# Fitting a minibinder to an FHA domain-containing protein

The site on this target, an FHA domain-containing protein from a Verrucomicrobiae bacterium, poses a mixed chemical problem. It consists largely of loops, with hydrophobic side chains scattered among charged ones. A binder must cover the oily patches without stranding polar groups away from both water and hydrogen-bond partners.

Target sequence: MAEHHDMPIETRRSFRPKVSLEWWDPEGQNGEEGAVSFDEFPITIGRHSRDGSANRDQGHYYFVDDQPPYQASRRHCRIEMGVGGLEIIDGNSNLGTIVDGQKIGLAADSKRLPLPAGEHLIVLGNAHSRIRFRLRVEYLPFR

Starting binder, 65 residues: MKITYKQFEELLKKFEKDGILFVAWNATEKGKKYINVIALRAENPKKYKTYKFLKDDDTLTLIKQ

Folding the sequences together gives this model.
């Protein structure tokens, strides 16, 4: 019988999730610079609308820059707190999402993956996409 | 049910005393601010419970989930 690994609670105290997102530079120059942190959820990740309209008035967004032909959708994926911890969920994106080398969405086996504490590499789109960012997940004491 | 933040903290401490694991986080939905809680016991995590508290200045109101 498989173990229950659905909840990443590591202490007997309350805690709160926090994520930090930063554009990943394959050349390695700007590691920590420009990181954006979130401690409220859900977080939507996607590109700006072509017409520049502000079309998200609920929750928090992490915007990525993209140009035609687009790899990123406007509501590409999201990060939610669920029973088993934080999850990244493909938002029915056109080209899917890659998380630590695992595809979700589109024609993949799953639309979601758990996000344990630590660092993850996220790619919006297929394997040719340059829309990449680091995602750091922390579970902090509840303040 | 309406409680203070201190009473909320006491509730969470009672969870810990009773062996209940939990996570709590802030959320904004349609312009309103909430605290969400998921609580469970390690031996049966599939029977988790969720709580949603509407935040006001100095109180939290448990809403139906």
């Amino acid at each position: 019988m498989a173990e229950h690994h659905d909840m990443p609670i590591e202490t007997r105290r309350s805690f709160r999730p926090k994520v930090s997102l930063e554009w990943w530079d394959p050349e390695g120059q700007n590691g920590e610079e420009g990181a954006v942190s979130f401690d409220e959820f859900p977080i939507t990740i996607g590109r700006h609308s072509r017409d520049g309209s502000a079309n998200r008035d609920q929750g928090h967004y992490y915007f990525v820059d993209d140009q035609p032909p687009y790899q990123a959708s406007r509501r590409h994926c999201r990060i939610e707190m669920g029973v088993g911890g934080l999850e990244i969920i493909d938002g029915n994106s056109n080209l899917g999402t890659i998380v630590d080398g695992q595809k979700i969405g589109l024609a993949a086996d799953s639309k979601r993956l758990p996000l344990p504490a630590g660092e993850h590499l996220i790619v919006l789109g297929n394997a040719h996409s340059r829309i990449r960012f680091r995602l750091r997940v922390e579970y902090l004491p509840f303040r | 049910m309406k409680i203070t933040y201190k009473q909320f903290e006491e509730l969470l401490k009672k969870f810990e005393k009773d062996g209940i694991l939990f996570v709590a986080w802030n959320a904004t939905e349609k312009g309103k601010k909430y605290i969400n809680v998921i609580a469970l016991r390690a031996e049966n995590p599939k029977k988790y419970k969720t709580y949603k508290f509407l935040k006001d200045d100095d109180t939290l109101t448990l809403i139906k989930q």

The structures and binding effects described here all come from calculation, not experiment.

At the start, the binder's first strand forms backbone hydrogen bonds from Ala24 and Asn26 to target Phe15 and Phe41, respectively. Its second strand rests against target Met7, Gly82 and Val83. Each step mutates the running best binder and is compared with it.

## Step 1: Thr28Lys

Thr28, in the binder's first strand, hydrogen-bonds to target Glu40. With lysine there, computed binding is essentially unchanged, and the starting design remains the running best. The lysine only grazes target Glu40 and Phe41, forming no steady salt bridge despite the nearby acid.

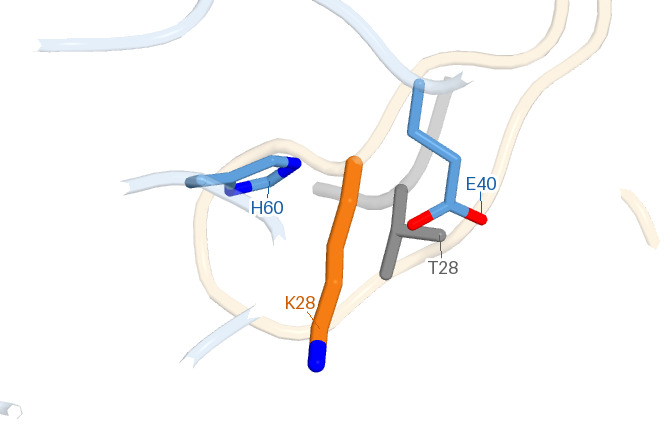
Thr28Lys near target Glu40 and His60, with the old side chain gray, the new one orange and target residues blue. These views use one predicted model apiece and draw its polar contacts as dashes; some don't hold up in repeat predictions, and the text doesn't count them.

## Step 2: Lys30Gln/Leu40Met/Pro45Gly

Binder Leu40, in the second strand, rests on target Met7. In the binder's loops, Pro45 brushes target Val83 and Lys30 has no lasting contact. The trio is disfavored by the calculation and dropped. No reliable pose emerges; glycine may loosen its loop, but the three effects cannot be separated.

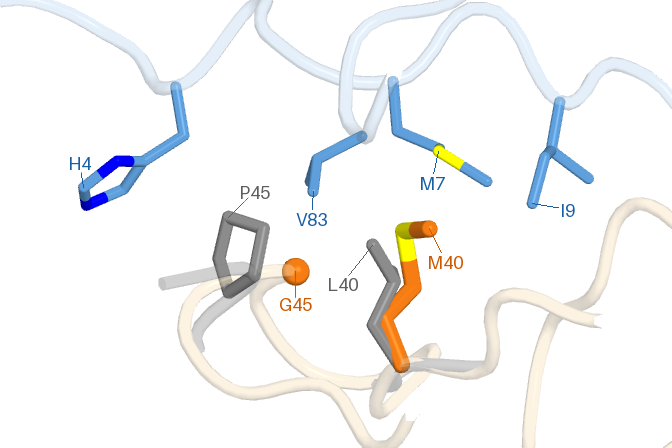
Leu40Met and Pro45Gly laid onto the earlier pose, near target Met7, Ile9 and Val83.

## Step 3: Phe22Tyr

Phe22, in the binder's first strand, lies against target Ser14. Adding a hydroxyl brings a predicted loss, so phenylalanine stays. The variant's placement is uncertain, leaving open whether the hydroxyl is too bulky or too polar here.

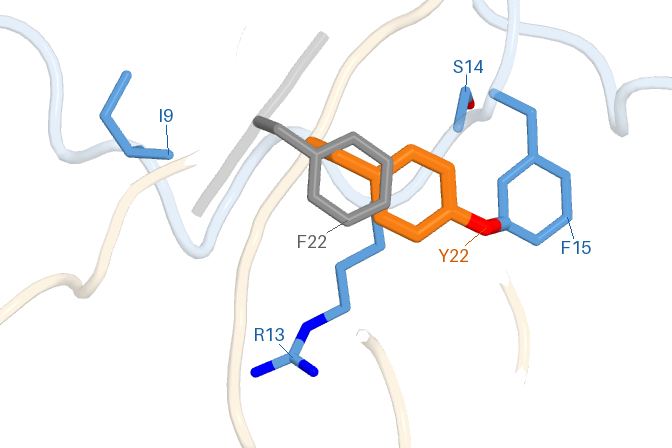
Phe22Tyr beside target Arg13, Ser14 and Phe15.

## Step 4: Glu16Tyr/Leu21Ile/Val23Ala

Glu16, in the binder's first helix, skims target Ser14. In the first strand, Leu21 skims target Ile9 and Thr11, while Val23 contacts target Met7, Phe15 and Met81. Computed binding goes down, and the set is discarded. Without a trustworthy pose, lost hydrophobic cover at position 23 is only one possible cause.

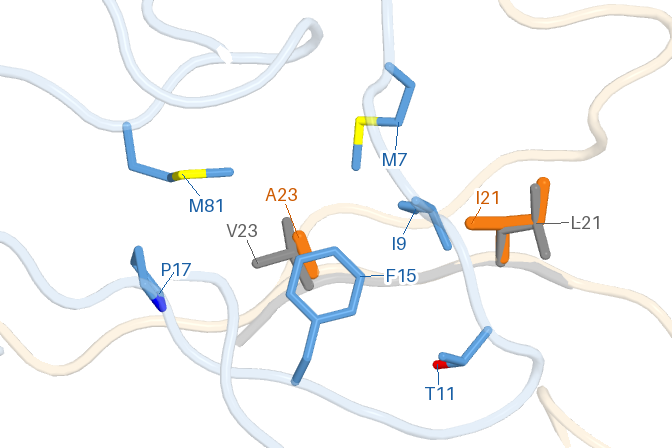
Val23Ala and Leu21Ile laid onto the earlier pose, near target Met7, Ile9, Thr11, Phe15 and Met81.

## Step 5: Leu21Met

Binder Leu21 has only glancing contact with target Ile9 and Thr11. Methionine makes no appreciable predicted difference and is not kept. It reaches target Arg12 and Arg13, and binder Glu16 gains a hydrogen bond to target Ser14. The cost of ordering a flexible side chain may offset these additions.

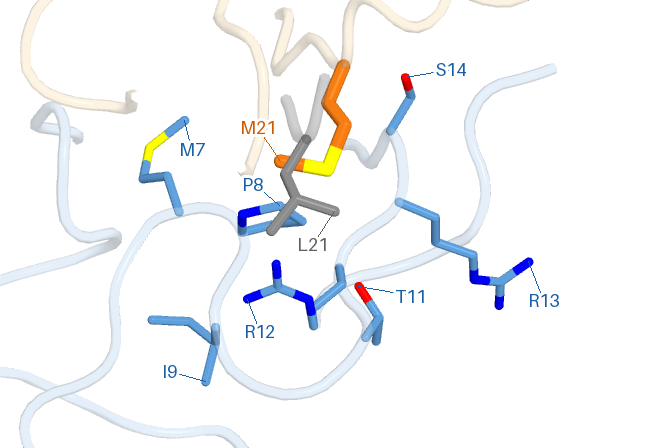
Leu21Met beside target Ile9, Thr11, Arg12 and Arg13.

## Step 6: Thr28Ala

Alanine removes the binder hydroxyl that bonds to target Glu40. The calculation is indifferent, and threonine remains. The pose shifts and Ala28 has no stable target contact, suggesting that this hydrogen bond is dispensable in the starting design.

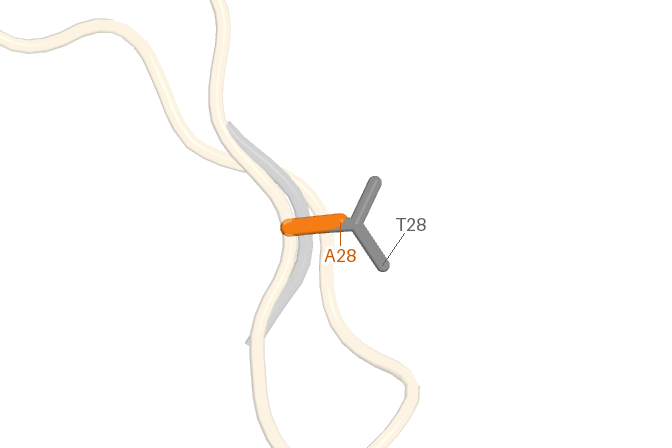
Thr28Ala with the old binder laid onto the new pose, where no target residue is close enough to be drawn.

## Step 7: Leu40Met

Binder Leu40, which touches target Met7, now changes alone. Computed binding holds level, so the running best stands. Methionine meets target Pro8 instead, while binder Pro45 picks up target Met7, apparently an even trade. This mutation alone therefore seems unlikely to explain step 2.

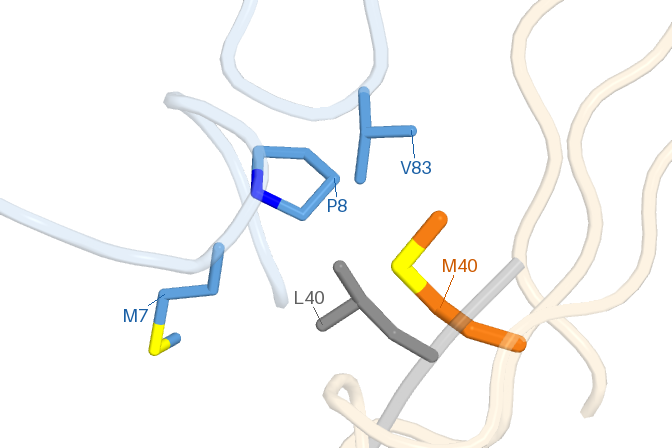
Leu40Met near target Met7, Pro8 and Val83.

## Step 8: Glu16Asp/Leu21Phe/Lys33Ala

Binder Glu16 lightly touches target Ser14, and binder Leu21 grazes target Ile9 and Thr11. Lys33, in the binder's second strand, has no regular partner. The result is a predicted loss, and none of the three is kept. With no dependable pose, contacts cannot identify the cause.

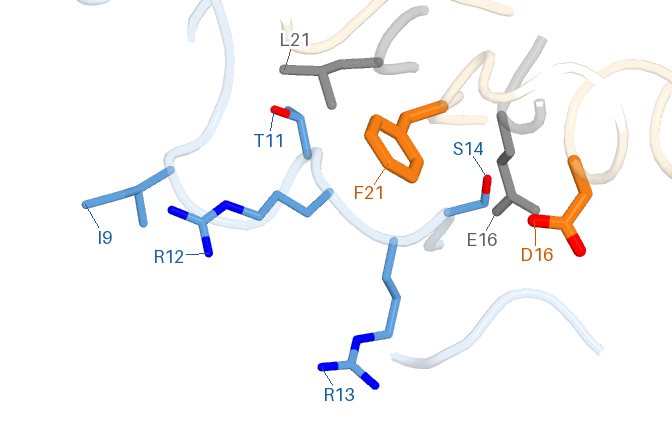
Leu21Phe and Glu16Asp near target Thr11, Arg12, Arg13 and Ser14.

## Step 9: Lys33Arg

Binder Lys33 makes no persistent target contact. Arginine leaves the modelled interface about as good as before and is not adopted. It does form a salt bridge with target Glu40, but exposed ion pairs often barely repay the cost of shedding water.

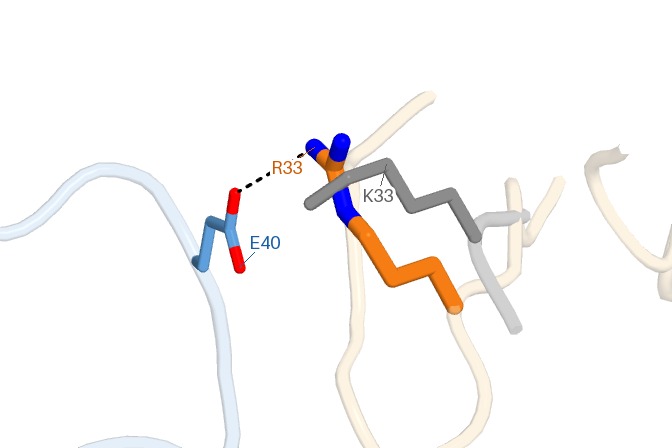
Lys33Arg beside target Glu40.

## Step 10: Leu21Phe/Val23Met/Ile38Val

Binder Leu21 brushes target Ile9 and Thr11, and binder Val23 touches target Met7, Phe15 and Met81. Ile38, in the binder's second strand, covers target Gly82 and Val83. The modelled interface improves, making this the running best.

Phe21 lies against target Thr11, Arg12 and Arg13; Met23 reaches target Ile9, Phe15, Pro17, Met81 and Tyr139; Val38 retains target Val83. Binder Glu16 gains a hydrogen bond to target Ser14, Thr28 a backbone bond to target Phe41, and Lys33 a salt bridge to target Glu40. Aromatic rings suit arginine's flat, charged group, but no single mutation can take the credit.

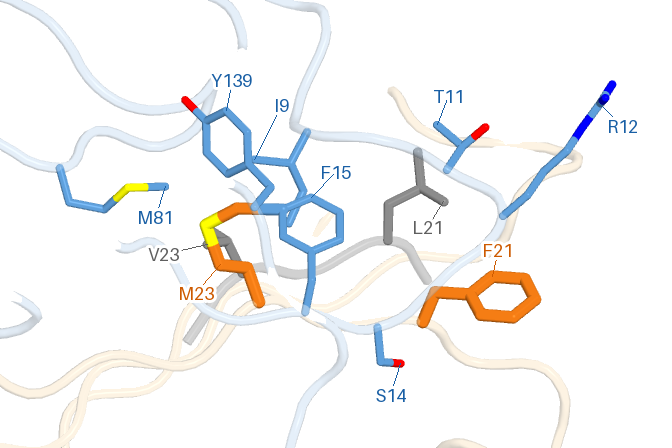
Val23Met and Leu21Phe among target Ile9, Thr11, Arg12, Phe15, Met81 and Tyr139.

## Step 11: Leu40Phe

Binder Leu40 now sits against target Pro8 and Thr11. Phenylalanine gives a predicted gain and is carried forward. The ring keeps both contacts and adds target Glu10, while binder Lys46 and Tyr48 gain target Met7. Binder Met23 trades target Ile9 and Pro17 for Val83, and binder Phe21 leaves target Thr11. A broad, rigid ring probably supports this target loop better than leucine or methionine does.

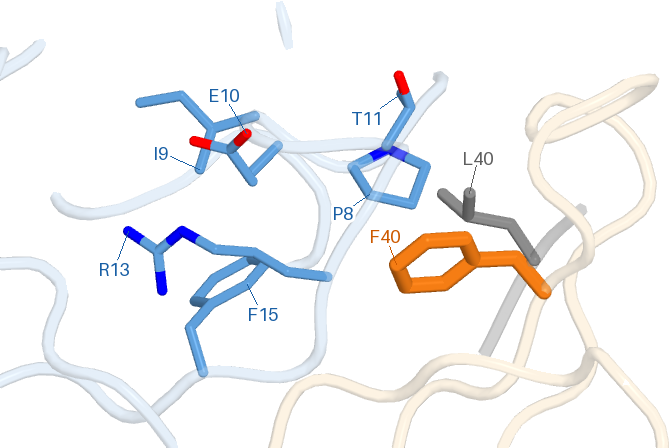
Leu40Phe against target Pro8, Glu10 and Thr11.

## Step 12: Thr28Lys

Binder Thr28 now touches target Gly59 and shares a backbone hydrogen bond with target Phe41. This time computed binding goes down sharply, and threonine stays. Lysine keeps the backbone bond and leans on target Glu40, but binder Lys33 loses its salt bridge there and binder Tyr48 loses target Met7. The two lysines may compete for one acid, a conflict absent in step 1, when Lys33 was unengaged.

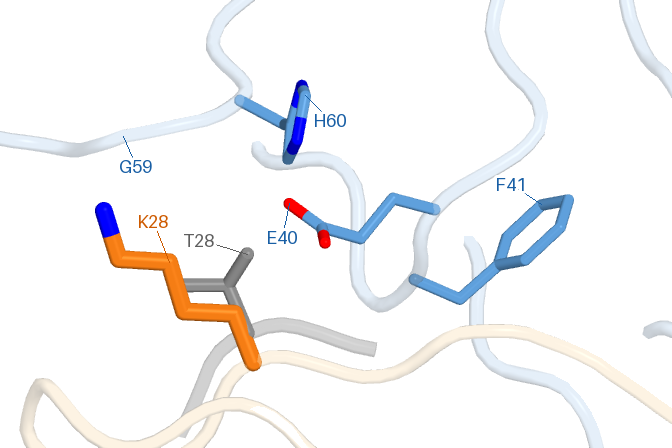
Thr28Lys among target Glu40, Phe41, Gly59 and His60.

## Step 13: Met23Val

Binder Met23 spans target Pro8, Phe15, Met81 and Val83. Restoring valine is favored by the calculation and gives a new running best. Valine contacts only target Phe15, and binder Thr28 leaves target Gly59, so added contact cannot be the explanation. Valine's preference for strands may help, or it may fit better now that binder position 40 holds a ring.

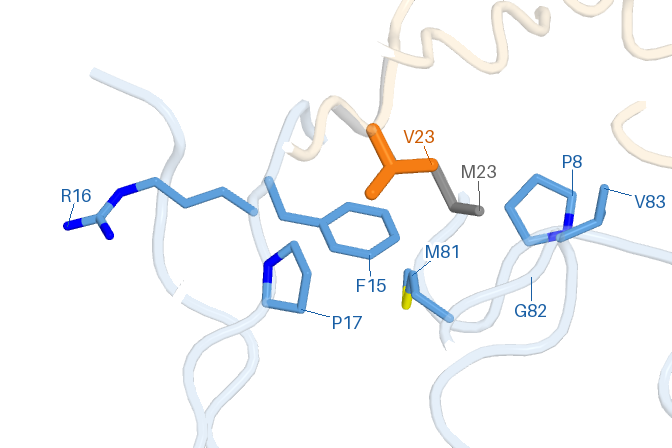
Met23Val near target Pro8, Phe15, Met81 and Val83.

## Step 14: Glu16Leu/Phe40Val/Ala42Gly

Binder Glu16 hydrogen-bonds to target Ser14, and binder Phe40 covers target Pro8, Glu10, Thr11 and Phe15. Ala42, in a binder loop, skims target Thr11 and Arg12. A large predicted loss follows, and the set is rejected. No credible pose remains. Removing the ring is a plausible cause, though the lost carboxylate and added flexibility could contribute.

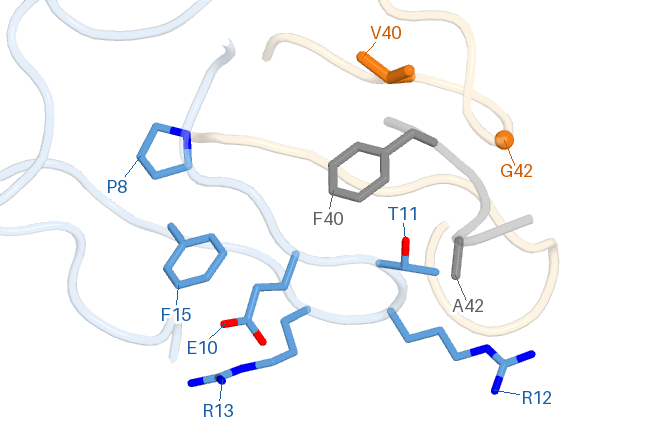
Phe40Val and Ala42Gly near target Pro8, Glu10, Thr11, Arg12 and Phe15.

## Step 15: Ala27Ser

Ala27, in the binder's first strand, grazes target Glu40 and Phe41. Computed binding hardly moves, and alanine is retained. Serine just brushes target Phe41, while binder Thr28 and Lys33 lose their bonds to target Glu40. Those bonds seem to contribute little, so the broken salt bridge probably cannot explain step 12 by itself.

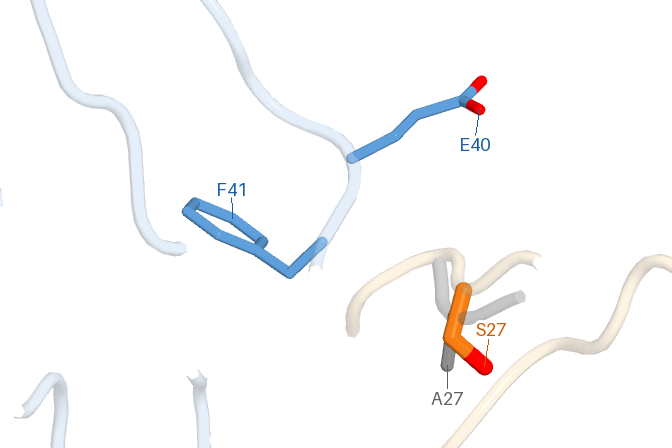
Ala27Ser beside target Glu40 and Phe41.

## Step 16: Phe21Ser

Binder Phe21 rests against target Arg12 and Arg13. With serine, the modelled interface deteriorates markedly, so the ring stays. Of the two arginines, serine reaches only Arg13. Binder Phe22 and Thr28 also lose hydrogen bonds to target Ser14 and Glu40, respectively, and binder Trp25 leaves target Gly82. The ring probably helps seat the whole strand.

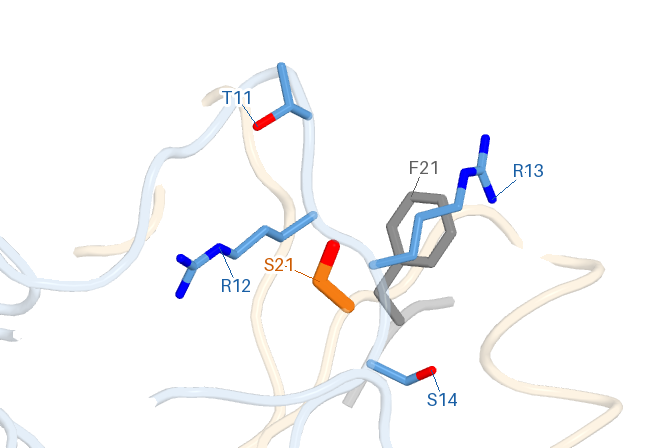
Phe21Ser near target Thr11, Arg12, Arg13 and Ser14.

## Step 17: Lys33Asp/Ala42Met/Lys46Val

Binder Lys33 pairs with target Glu40. In the binder's loops, Ala42 skims target Thr11 and Arg12, and Lys46 touches target Met7. The combination is strongly disfavored by the calculation and set aside. It cannot be placed reliably. Aspartate might repel target Glu40, or methionine crowd the target loop, but neither is tested alone.

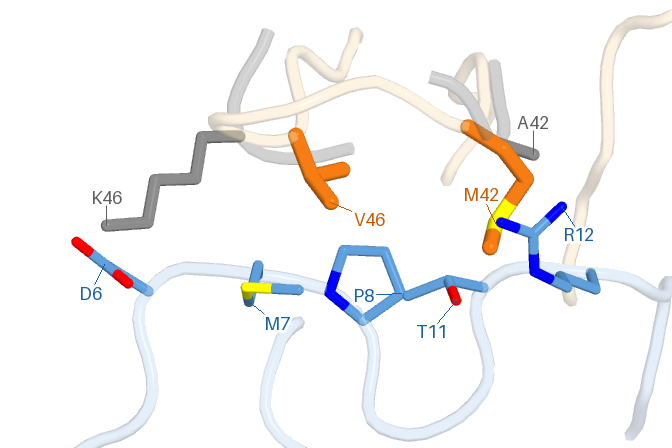
Ala42Met and Lys46Val laid onto the earlier pose, near target Met7, Thr11 and Arg12.

## Step 18: Phe40Leu

Binder Phe40 contacts target Pro8, Glu10, Thr11 and Phe15. Returning to leucine sends computed binding steeply down, so phenylalanine remains. Leucine merely grazes target Ile9. Binder Thr28 regains target Gly59, but binder Pro45 loses target Met7 and Thr11, and binder Lys46 loses target Met7. As in step 11, the ring appears to hold this loop against neighboring binder residues.

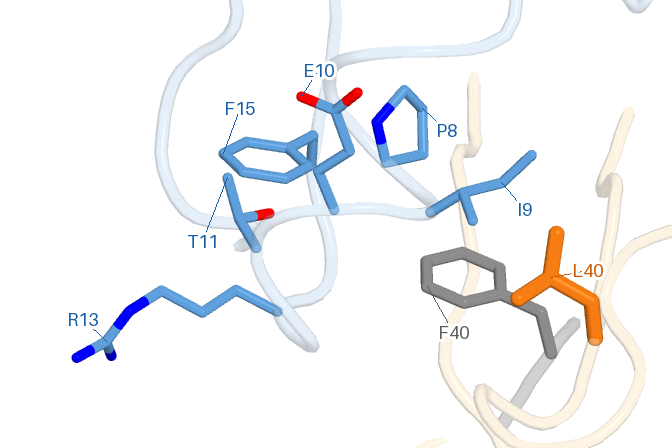
Phe40Leu near target Pro8, Ile9, Glu10, Thr11 and Phe15.

## Step 19: Phe22Leu

Binder Phe22 lies against target Ser14 and Phe142, and makes backbone hydrogen bonds with target Ser14 and Phe15. Leucine produces a large predicted loss and is not kept. The hydrogen bonds and the Phe142 contact survive, but packing against Ser14 disappears. Binder Phe40 also loses target Pro8 and Glu10, and binder Trp25 loses target Gly82. Together with step 3, this suggests a space closely matched to phenylalanine.

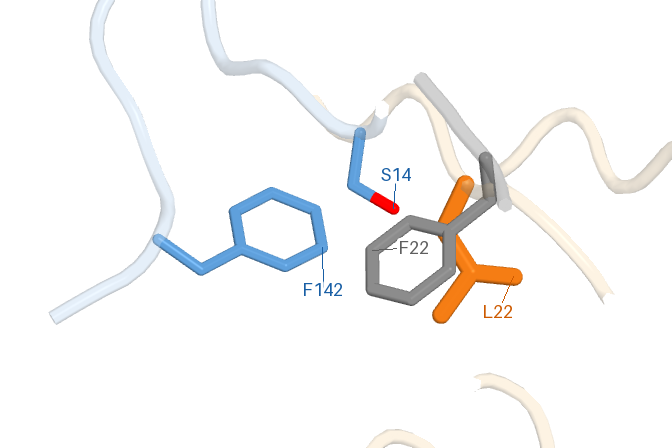
Phe22Leu beside target Ser14 and Phe142.

## What this target wants from a binder

The overall best is the design from step 13, carrying Leu21Phe/Ile38Val/Leu40Phe. Its interface is modelled with confidence, and its predicted binding is far better than that of the start.

Final binder: MKITYKQFEELLKKFEKDGIFFVAWNATEKGKKYINVVAFRAENPKKYKTYKFLKDDDTLTLIKQ

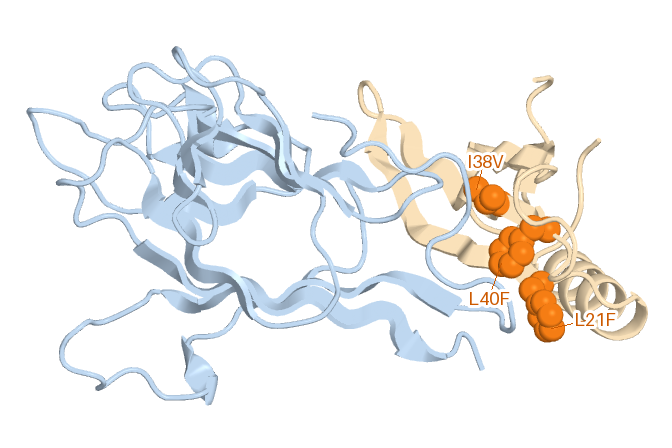
The final complex, with the target pale blue, the binder pale orange and the side chains that differ from the start as orange spheres.

The predictions favor a binder strand whose backbone, at positions 22, 24, 26 and 28, hydrogen-bonds to target Phe15 and Phe41. Three phenylalanines appear to carry the packing: Phe21 against target Arg12 and Arg13, Phe22 against target Ser14 and Phe142, and Phe40 against target Pro8, Glu10, Thr11 and Phe15. Between the rings, compact valine is preferred to methionine at binder position 23. Binder Trp25 covers target Pro17 and Met81, and binder Val38 meets target Val83, though neither is tested alone.

The calculations argue against shrinking those three rings, adding a hydroxyl to binder Phe22, or putting lysine at binder position 28 while Lys33 engages target Glu40. Polar bonds to that glutamate come and go with little predicted effect, so well-fitted aromatic side chains look like the better investment.